User: The target is a bacterial ribbon-helix-helix CopG domain-containing protein: MSTLSVPLTRNLEDIVNSFVKKGYASNKAEVMRKALVFLAEEEAVQEVLRAEKELLEGKILRGDIRKIMSKMP

The starting binder is a nanobody, numbered sequentially along its chain: EVQLVESGGGLVQTGDSLRLSCAASGSTISDYMNAWFRQAPGKQRELVARVRALGLIDYADFAKVRFTISRDTAKQTVYLQMSSLRPEDTAVYYCAVVLVLSLYWGQGTQVTVSS

Folding the sequences together gives this model.
Amino acid sequence: MSTLSVPLTRNLEDIVNSFVKKGYASNKAEVMRKALVFLAEEEAVQEVLRAEKELLEGKILRGDIRKIMSKMP
Amino acid sequence: EVQLVESGGGLVQTGDSLRLSCAASGSTISDYMNAWFRQAPGKQRELVARVRALGLIDYADFAKVRFTISRDTAKQTVYLQMSSLRPEDTAVYYCAVVLVLSLYWGQGTQVTVSS
């Protein structure tokens, strides 16, 4: 387990506090952990969609296609 | 490590219902995001539905009314219930799980909807 110190703007601080008050998370650290998970999931999906768009549009060199296909069936 | 096997595809008629299953091994499905994608020939693979690790469910616009994603943690299985099927739903359907920043895919199951 490791700890990360994250300075927050006032707007971000208000958002974190609101999530705790609404019961979305039990504490501020949990809000941050949930946000990180959410971001990672979104990036994984968006990476696939970007690669599919580039492949369909024919912009990917033949040498690169095996690299892209290893991320997809 | 993680293995996903889809089943339940087939040939059906417009208006029919069909339930796809995705059996998972090598991980606990409730710990990760589970998703269904589909790909018709010559088209971009697209997200159909997902259940995030934290429980929130998202659907593509075309799926919001007609499709339902669910999971059974006791069976380690993710489902896609499809209703009111149309020829435009014809595609290979893939289940996926997100581990950290990587997607793991099943082999896909074909769904063909005839008029």

Where do they meet?

Model: On a mostly helical stretch of the target, where acidic E41, E42 and E52 lie among nonpolar F38, A44, V45 and V48. Binder R50 and R52 form salt bridges with the central glutamates, while CDR3 and the framework cover nonpolar surface. All structures and binding effects here are computed, not measured.

User: Does swapping the binder's S to H at position 102 damage the interface?

Model: No, binding is predicted to hold. In CDR3, S102 has no stable contact, and histidine only grazes target A44. The starting design remains the incumbent, the best so far, on which each round builds.

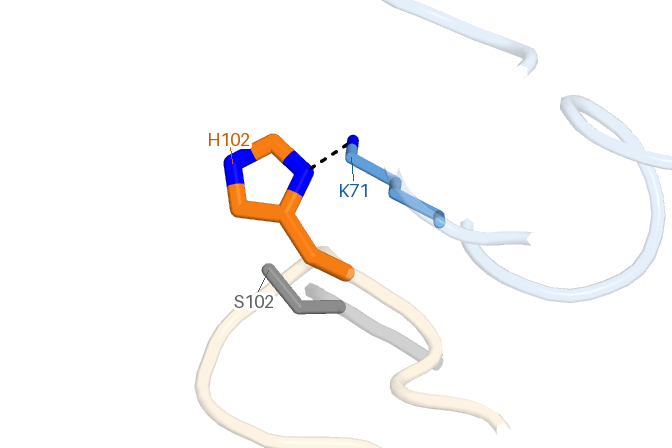
S to H at position 102 near target K71, with the old side chain gray, the new one orange and target residues blue. Each close-up shows one of several predicted models, with close polar atoms joined by dashes; the description keeps to bonds found in a majority of the models.

User: Is the variant with M to N at position 33 and L to E at 54 expected to bind worse?

Model: Yes, worse, by prediction, so both swaps are dropped. M33 in CDR1 rests against target E41, and L54 in CDR2 against K34. The variant has no reliable pose. Polar replacements may sacrifice that packing, though either could be responsible.

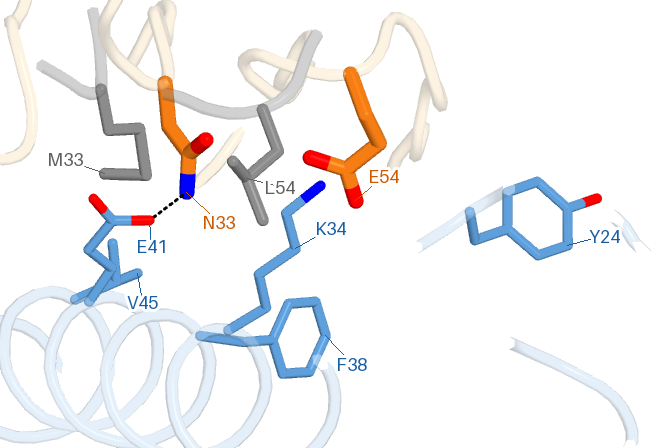
M to N at position 33 and L to E at 54, with target K34, F38 and E41.

User: Are M to L at position 33, L to Y at 54, V to A at 98 and S to H at 102 predicted to hold the target more firmly?

Model: Yes, more firmly in the model, making this the incumbent. L33 still meets target E41, the larger Y54 reaches V37 as well as K34, and H102 hydrogen-bonds to E47. In CDR3, A98 retreats to the edge of target A44, while binder L103 gains A44 and V45 and L101 gains E43. No single swap can take the credit, and H102 alone made no difference earlier.

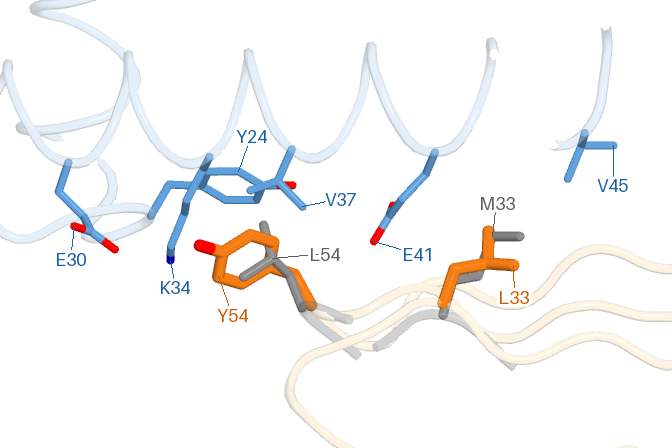
L to Y at position 54 and M to L at 33, with target K34, V37 and E41.

User: Could L to R at position 33 boost the predicted affinity?

Model: No, it is predicted to reduce binding sharply, so leucine stays. L33 lies against target E41, and arginine might seem a natural partner, yet no dependable pose emerges. Perhaps this spot needs nonpolar packing more than an opposite charge.

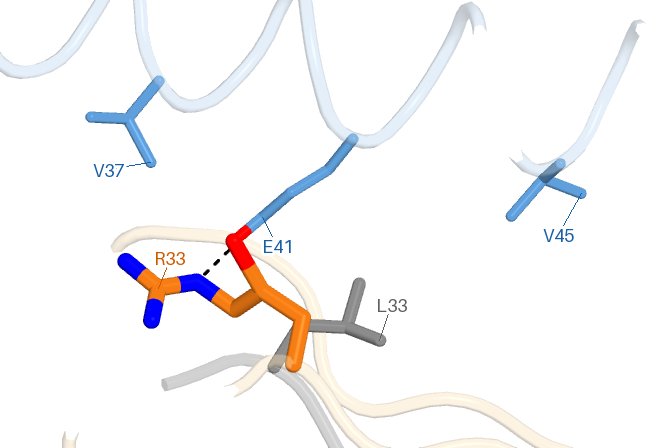
L to R at position 33, with target V37, E41 and V45.

User: Is the interaction reinforced by L to F at position 56?

Model: No, the model leaves it about as is, and the incumbent stands. Binder L56 in CDR2 only brushes target F38, and the new ring finds no lasting contact.

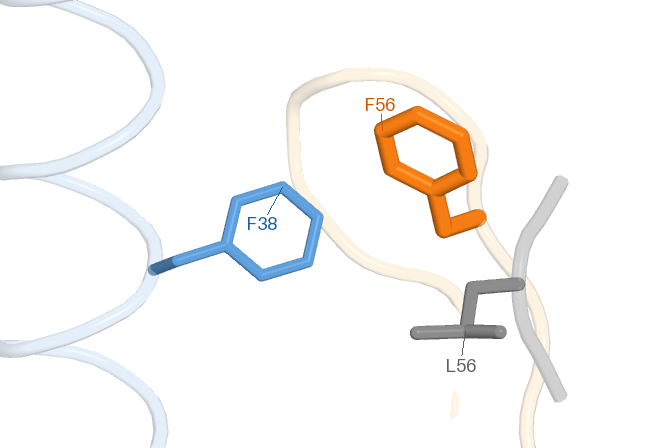
L to F at position 56, with target F38.

User: Is the variant with L to F at position 33 and L to I at 56 predicted to bind weaker or stronger?

Model: Much weaker, the prediction says, and neither swap is kept. The pose becomes uncertain. Binder L33 packs against target E41 while L56 hardly reaches F38, so crowding at 33 is the more plausible cause, though it is not isolated.

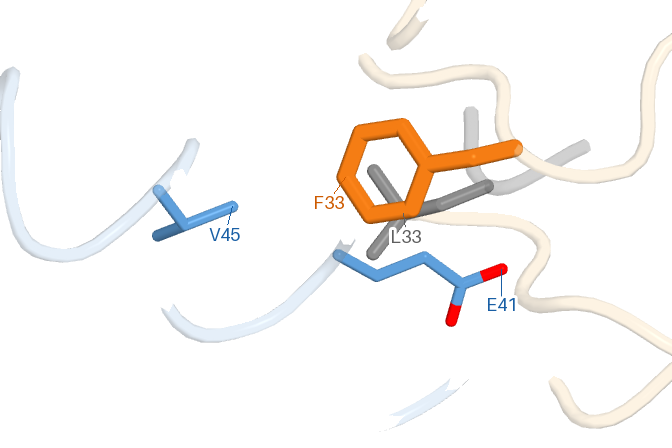
L to F at position 33, with target E41 and V45.

User: Does L to F at position 33, with R to Q at 52, harm the interface?

Model: Yes, binding is expected to suffer badly, with no convincing pose, so the incumbent stays. Binder R52 in CDR2 lies against target F38 and forms salt bridges with E41 and E42, which neutral glutamine cannot do. F33 again replaces the leucine beside E41, so both swaps are suspects.

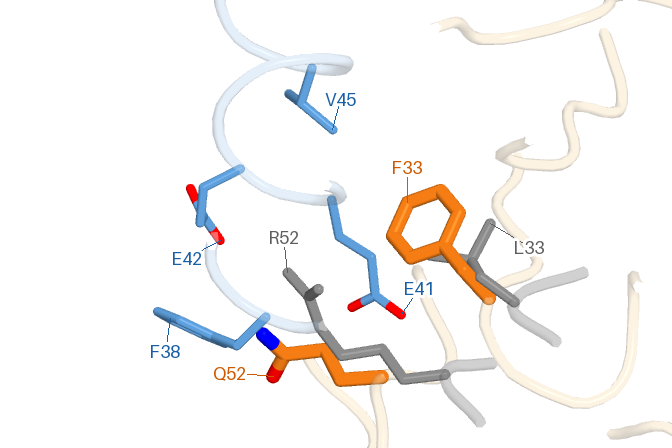
R to Q at position 52 and L to F at 33, with target F38, E41 and E42.

User: Is the variant with L to D at position 56 expected to bind worse?

Model: No, it is predicted to bind better and becomes the incumbent. The leucine's faint touch on target F38 disappears, and aspartate makes no steady contact. The contacts do not explain the gain.

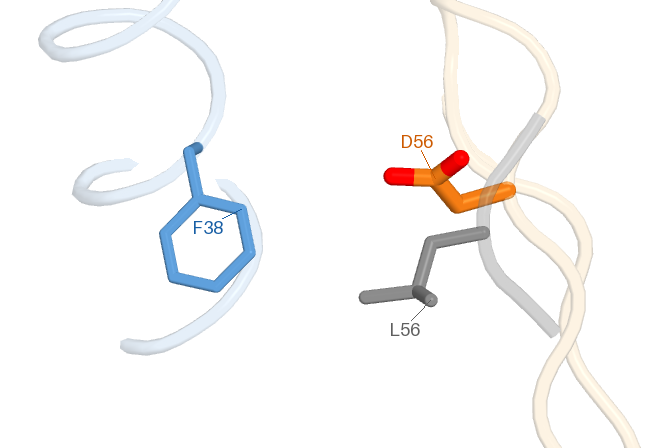
L to D at position 56, with target F38.

User: Do R to K at position 52, Y to D at 54, A to S at 98 and L to F at 103 give a firmer modelled hold?

Model: No, the predicted hold is far looser, without a trustworthy pose, and all are discarded. The swaps disturb binder R52's salt bridges, Y54's packing on target K34 and V37, A98's slight touch on A44, and L103's fit against A44, V45 and V48. Blame cannot be divided among them.

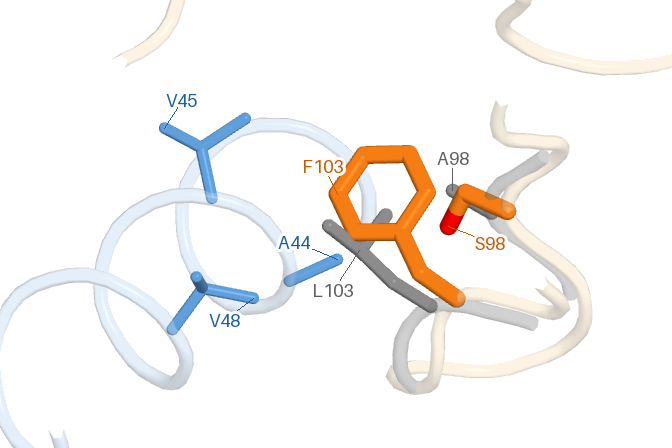
L to F at position 103 and A to S at 98, with target A44, V45 and V48.

User: Could Y to H at position 32, with V to G at 100, raise the computed affinity?

Model: Yes, the pair is predicted to boost binding and joins the incumbent. Neither residue at 32 in CDR1 holds a target contact, and both at 100 in CDR3 merely skim target A40. Glycine might let the loop relax, but the contacts offer no explanation.

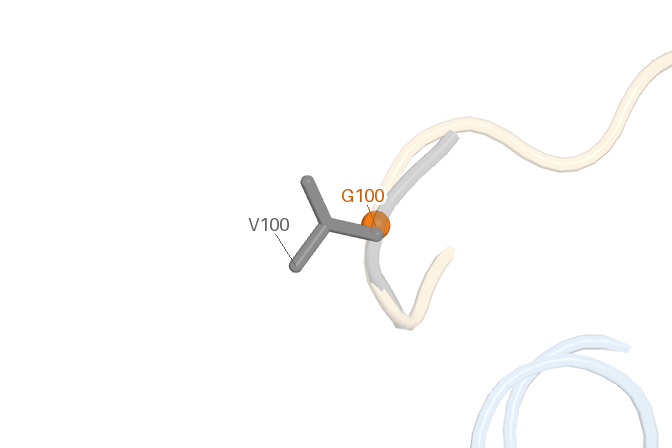
V to G at position 100, with no target residue close enough to draw.

User: Do R to N at position 50, R to S at 52, Y to I at 54 and G to L at 100 reinforce the interaction?

Model: No, the modelled interaction is severely undermined, so none carries forward. Both arginines' salt bridges vanish and the binder shifts. S52 keeps only target F38, and I54 moves to Y24 and F38. Binder A53 and H102 lose their hydrogen bonds to target E41 and E47. New bonds to E41 from binder H32, L33 and L100 apparently cannot compensate.

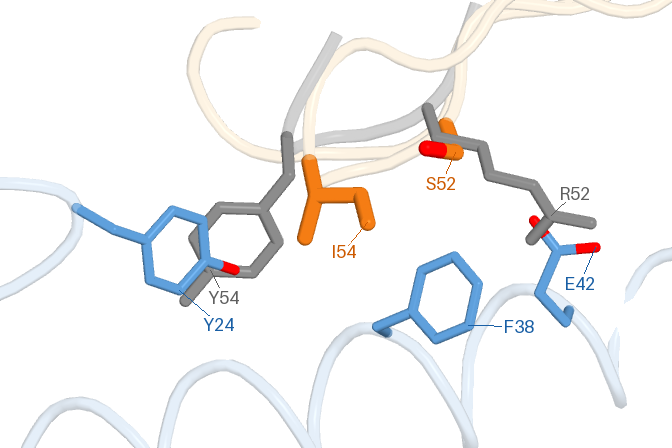
R to S at position 52 and Y to I at 54, with target Y24, F38 and E42, the old binder laid onto the new pose.

User: With R to H at position 50, Y to R at 54, G to D at 100 and L to Q at 101, is the predicted binding weaker or stronger?

Model: It is predicted to be far weaker, with no settled pose, and the incumbent remains. Binder R50's salt bridge to target E42, Y54's packing on K34 and V37, and L101's on A40 are all at stake. D100 also adds negative charge near an acidic helix. Any of these could contribute.

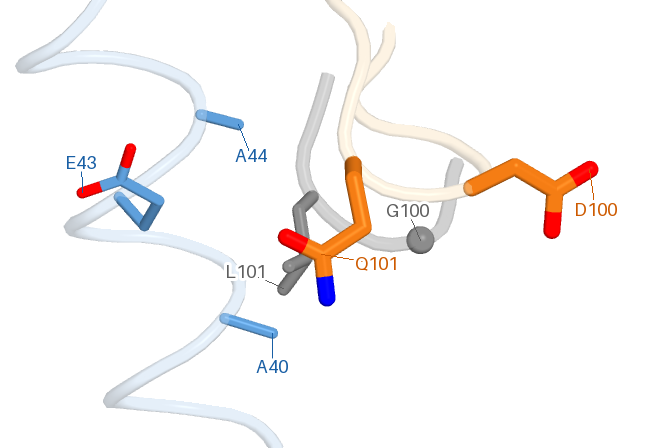
L to Q at position 101 and G to D at 100, with target A40, E43 and A44, the variant laid onto the earlier design's pose.

User: Does L to K at position 33 damage the interface?

Model: Yes, computed binding suffers greatly, so L33 stays. Like arginine, lysine yields no credible pose where leucine packs against target E41. Together they suggest that a long, charged side chain fits poorly here.

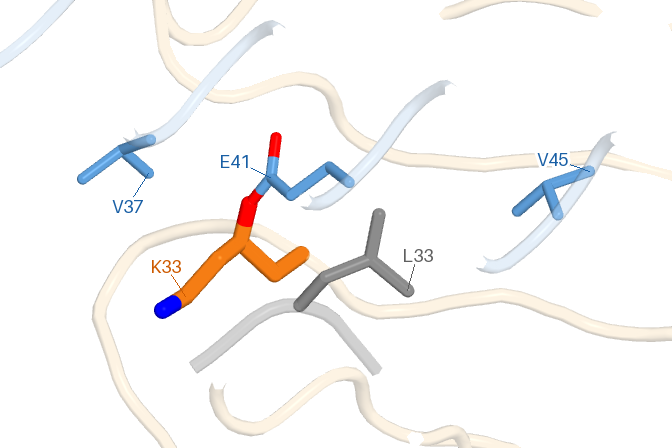
L to K at position 33, with target V37, E41 and V45.

User: Is the variant with L to F at position 103 expected to bind worse?

Model: Yes, worse in the prediction, and leucine is retained. The ring keeps target A44 and V45 but loses V48, which binder F37 picks up. Leucine's branched shape seems to match this nonpolar patch better.

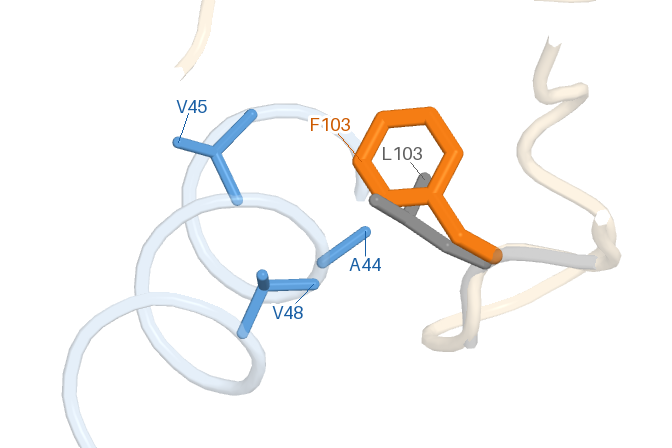
L to F at position 103, with target A44, V45 and V48.

User: Do Y to T at position 54 and L to I at 101 make the predicted hold firmer?

Model: No, it is about as firm, by computation, leaving the incumbent in place. T54 gives up target K34 and V37. I101 keeps A40 and adds E43, plus a backbone hydrogen bond with A44. The loss and gain may cancel.

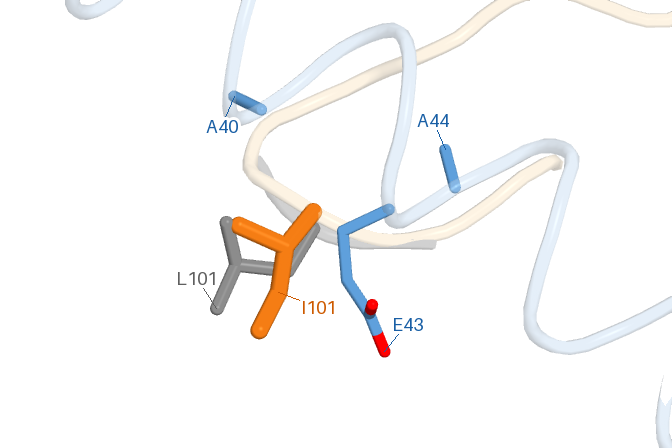
L to I at position 101, with target A40, E43 and A44.

User: Could R to F at position 50, with L to P at 103, boost the modelled affinity?

Model: No, the pair is expected to cut binding steeply and is dropped. F50 loses the salt bridge to target E42 and gains nothing. P103 keeps A44 and V48 but loses V45, while binder F37 gains V48. Charge pairing and packing may both matter.

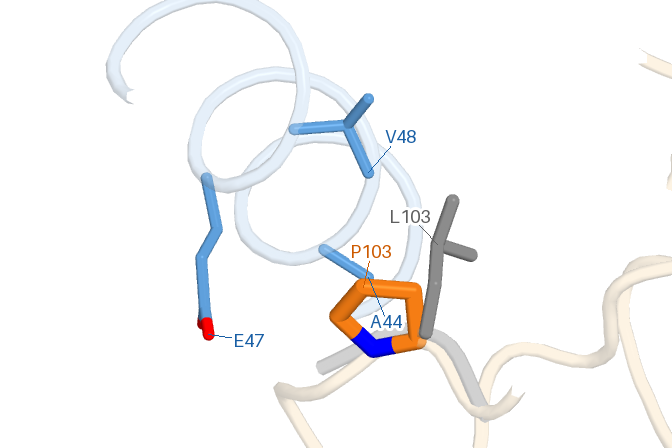
L to P at position 103, with target A44, E47 and V48, the old binder laid onto the new pose.

User: Which design is best overall?

Model: The incumbent carrying H32, L33, Y54, D56, A98, G100 and H102: EVQLVESGGGLVQTGDSLRLSCAASGSTISDHLNAWFRQAPGKQRELVARVRAYGDIDYADFAKVRFTISRDTAKQTVYLQMSSLRPEDTAVYYCAVALGLHLYWGQGTQVTVSS

It is predicted to bind far better than the start, with moderate confidence in its interface.

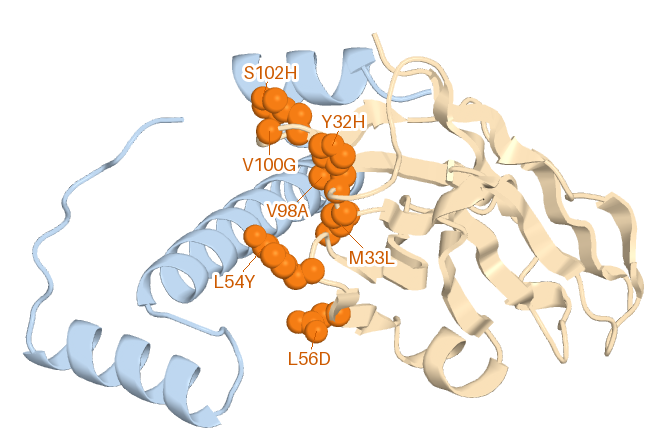
The final complex, with the target pale blue, the binder pale orange and side chains that differ from the start as orange spheres.

User: What does this target want from a binder?

Model: The predictions favor arginines at binder positions 50 and 52 facing target E42 and E41, although neither was swapped alone. They favor leucine at 33 against target E41, and at 103 across A44, V45 and V48. Binder Y54 and H102 add contacts at the edges, though Y54 appears replaceable, and 101 accepts leucine or isoleucine. Aspartate is favored at 56 for unclear reasons. The unchanged framework residues Q44, R45, Y94 and W105 cover the target from V48 and E52 to P73.

The predictions argue against positive charge at 33, phenylalanine at 103 and probably at 33, and combinations that remove either arginine.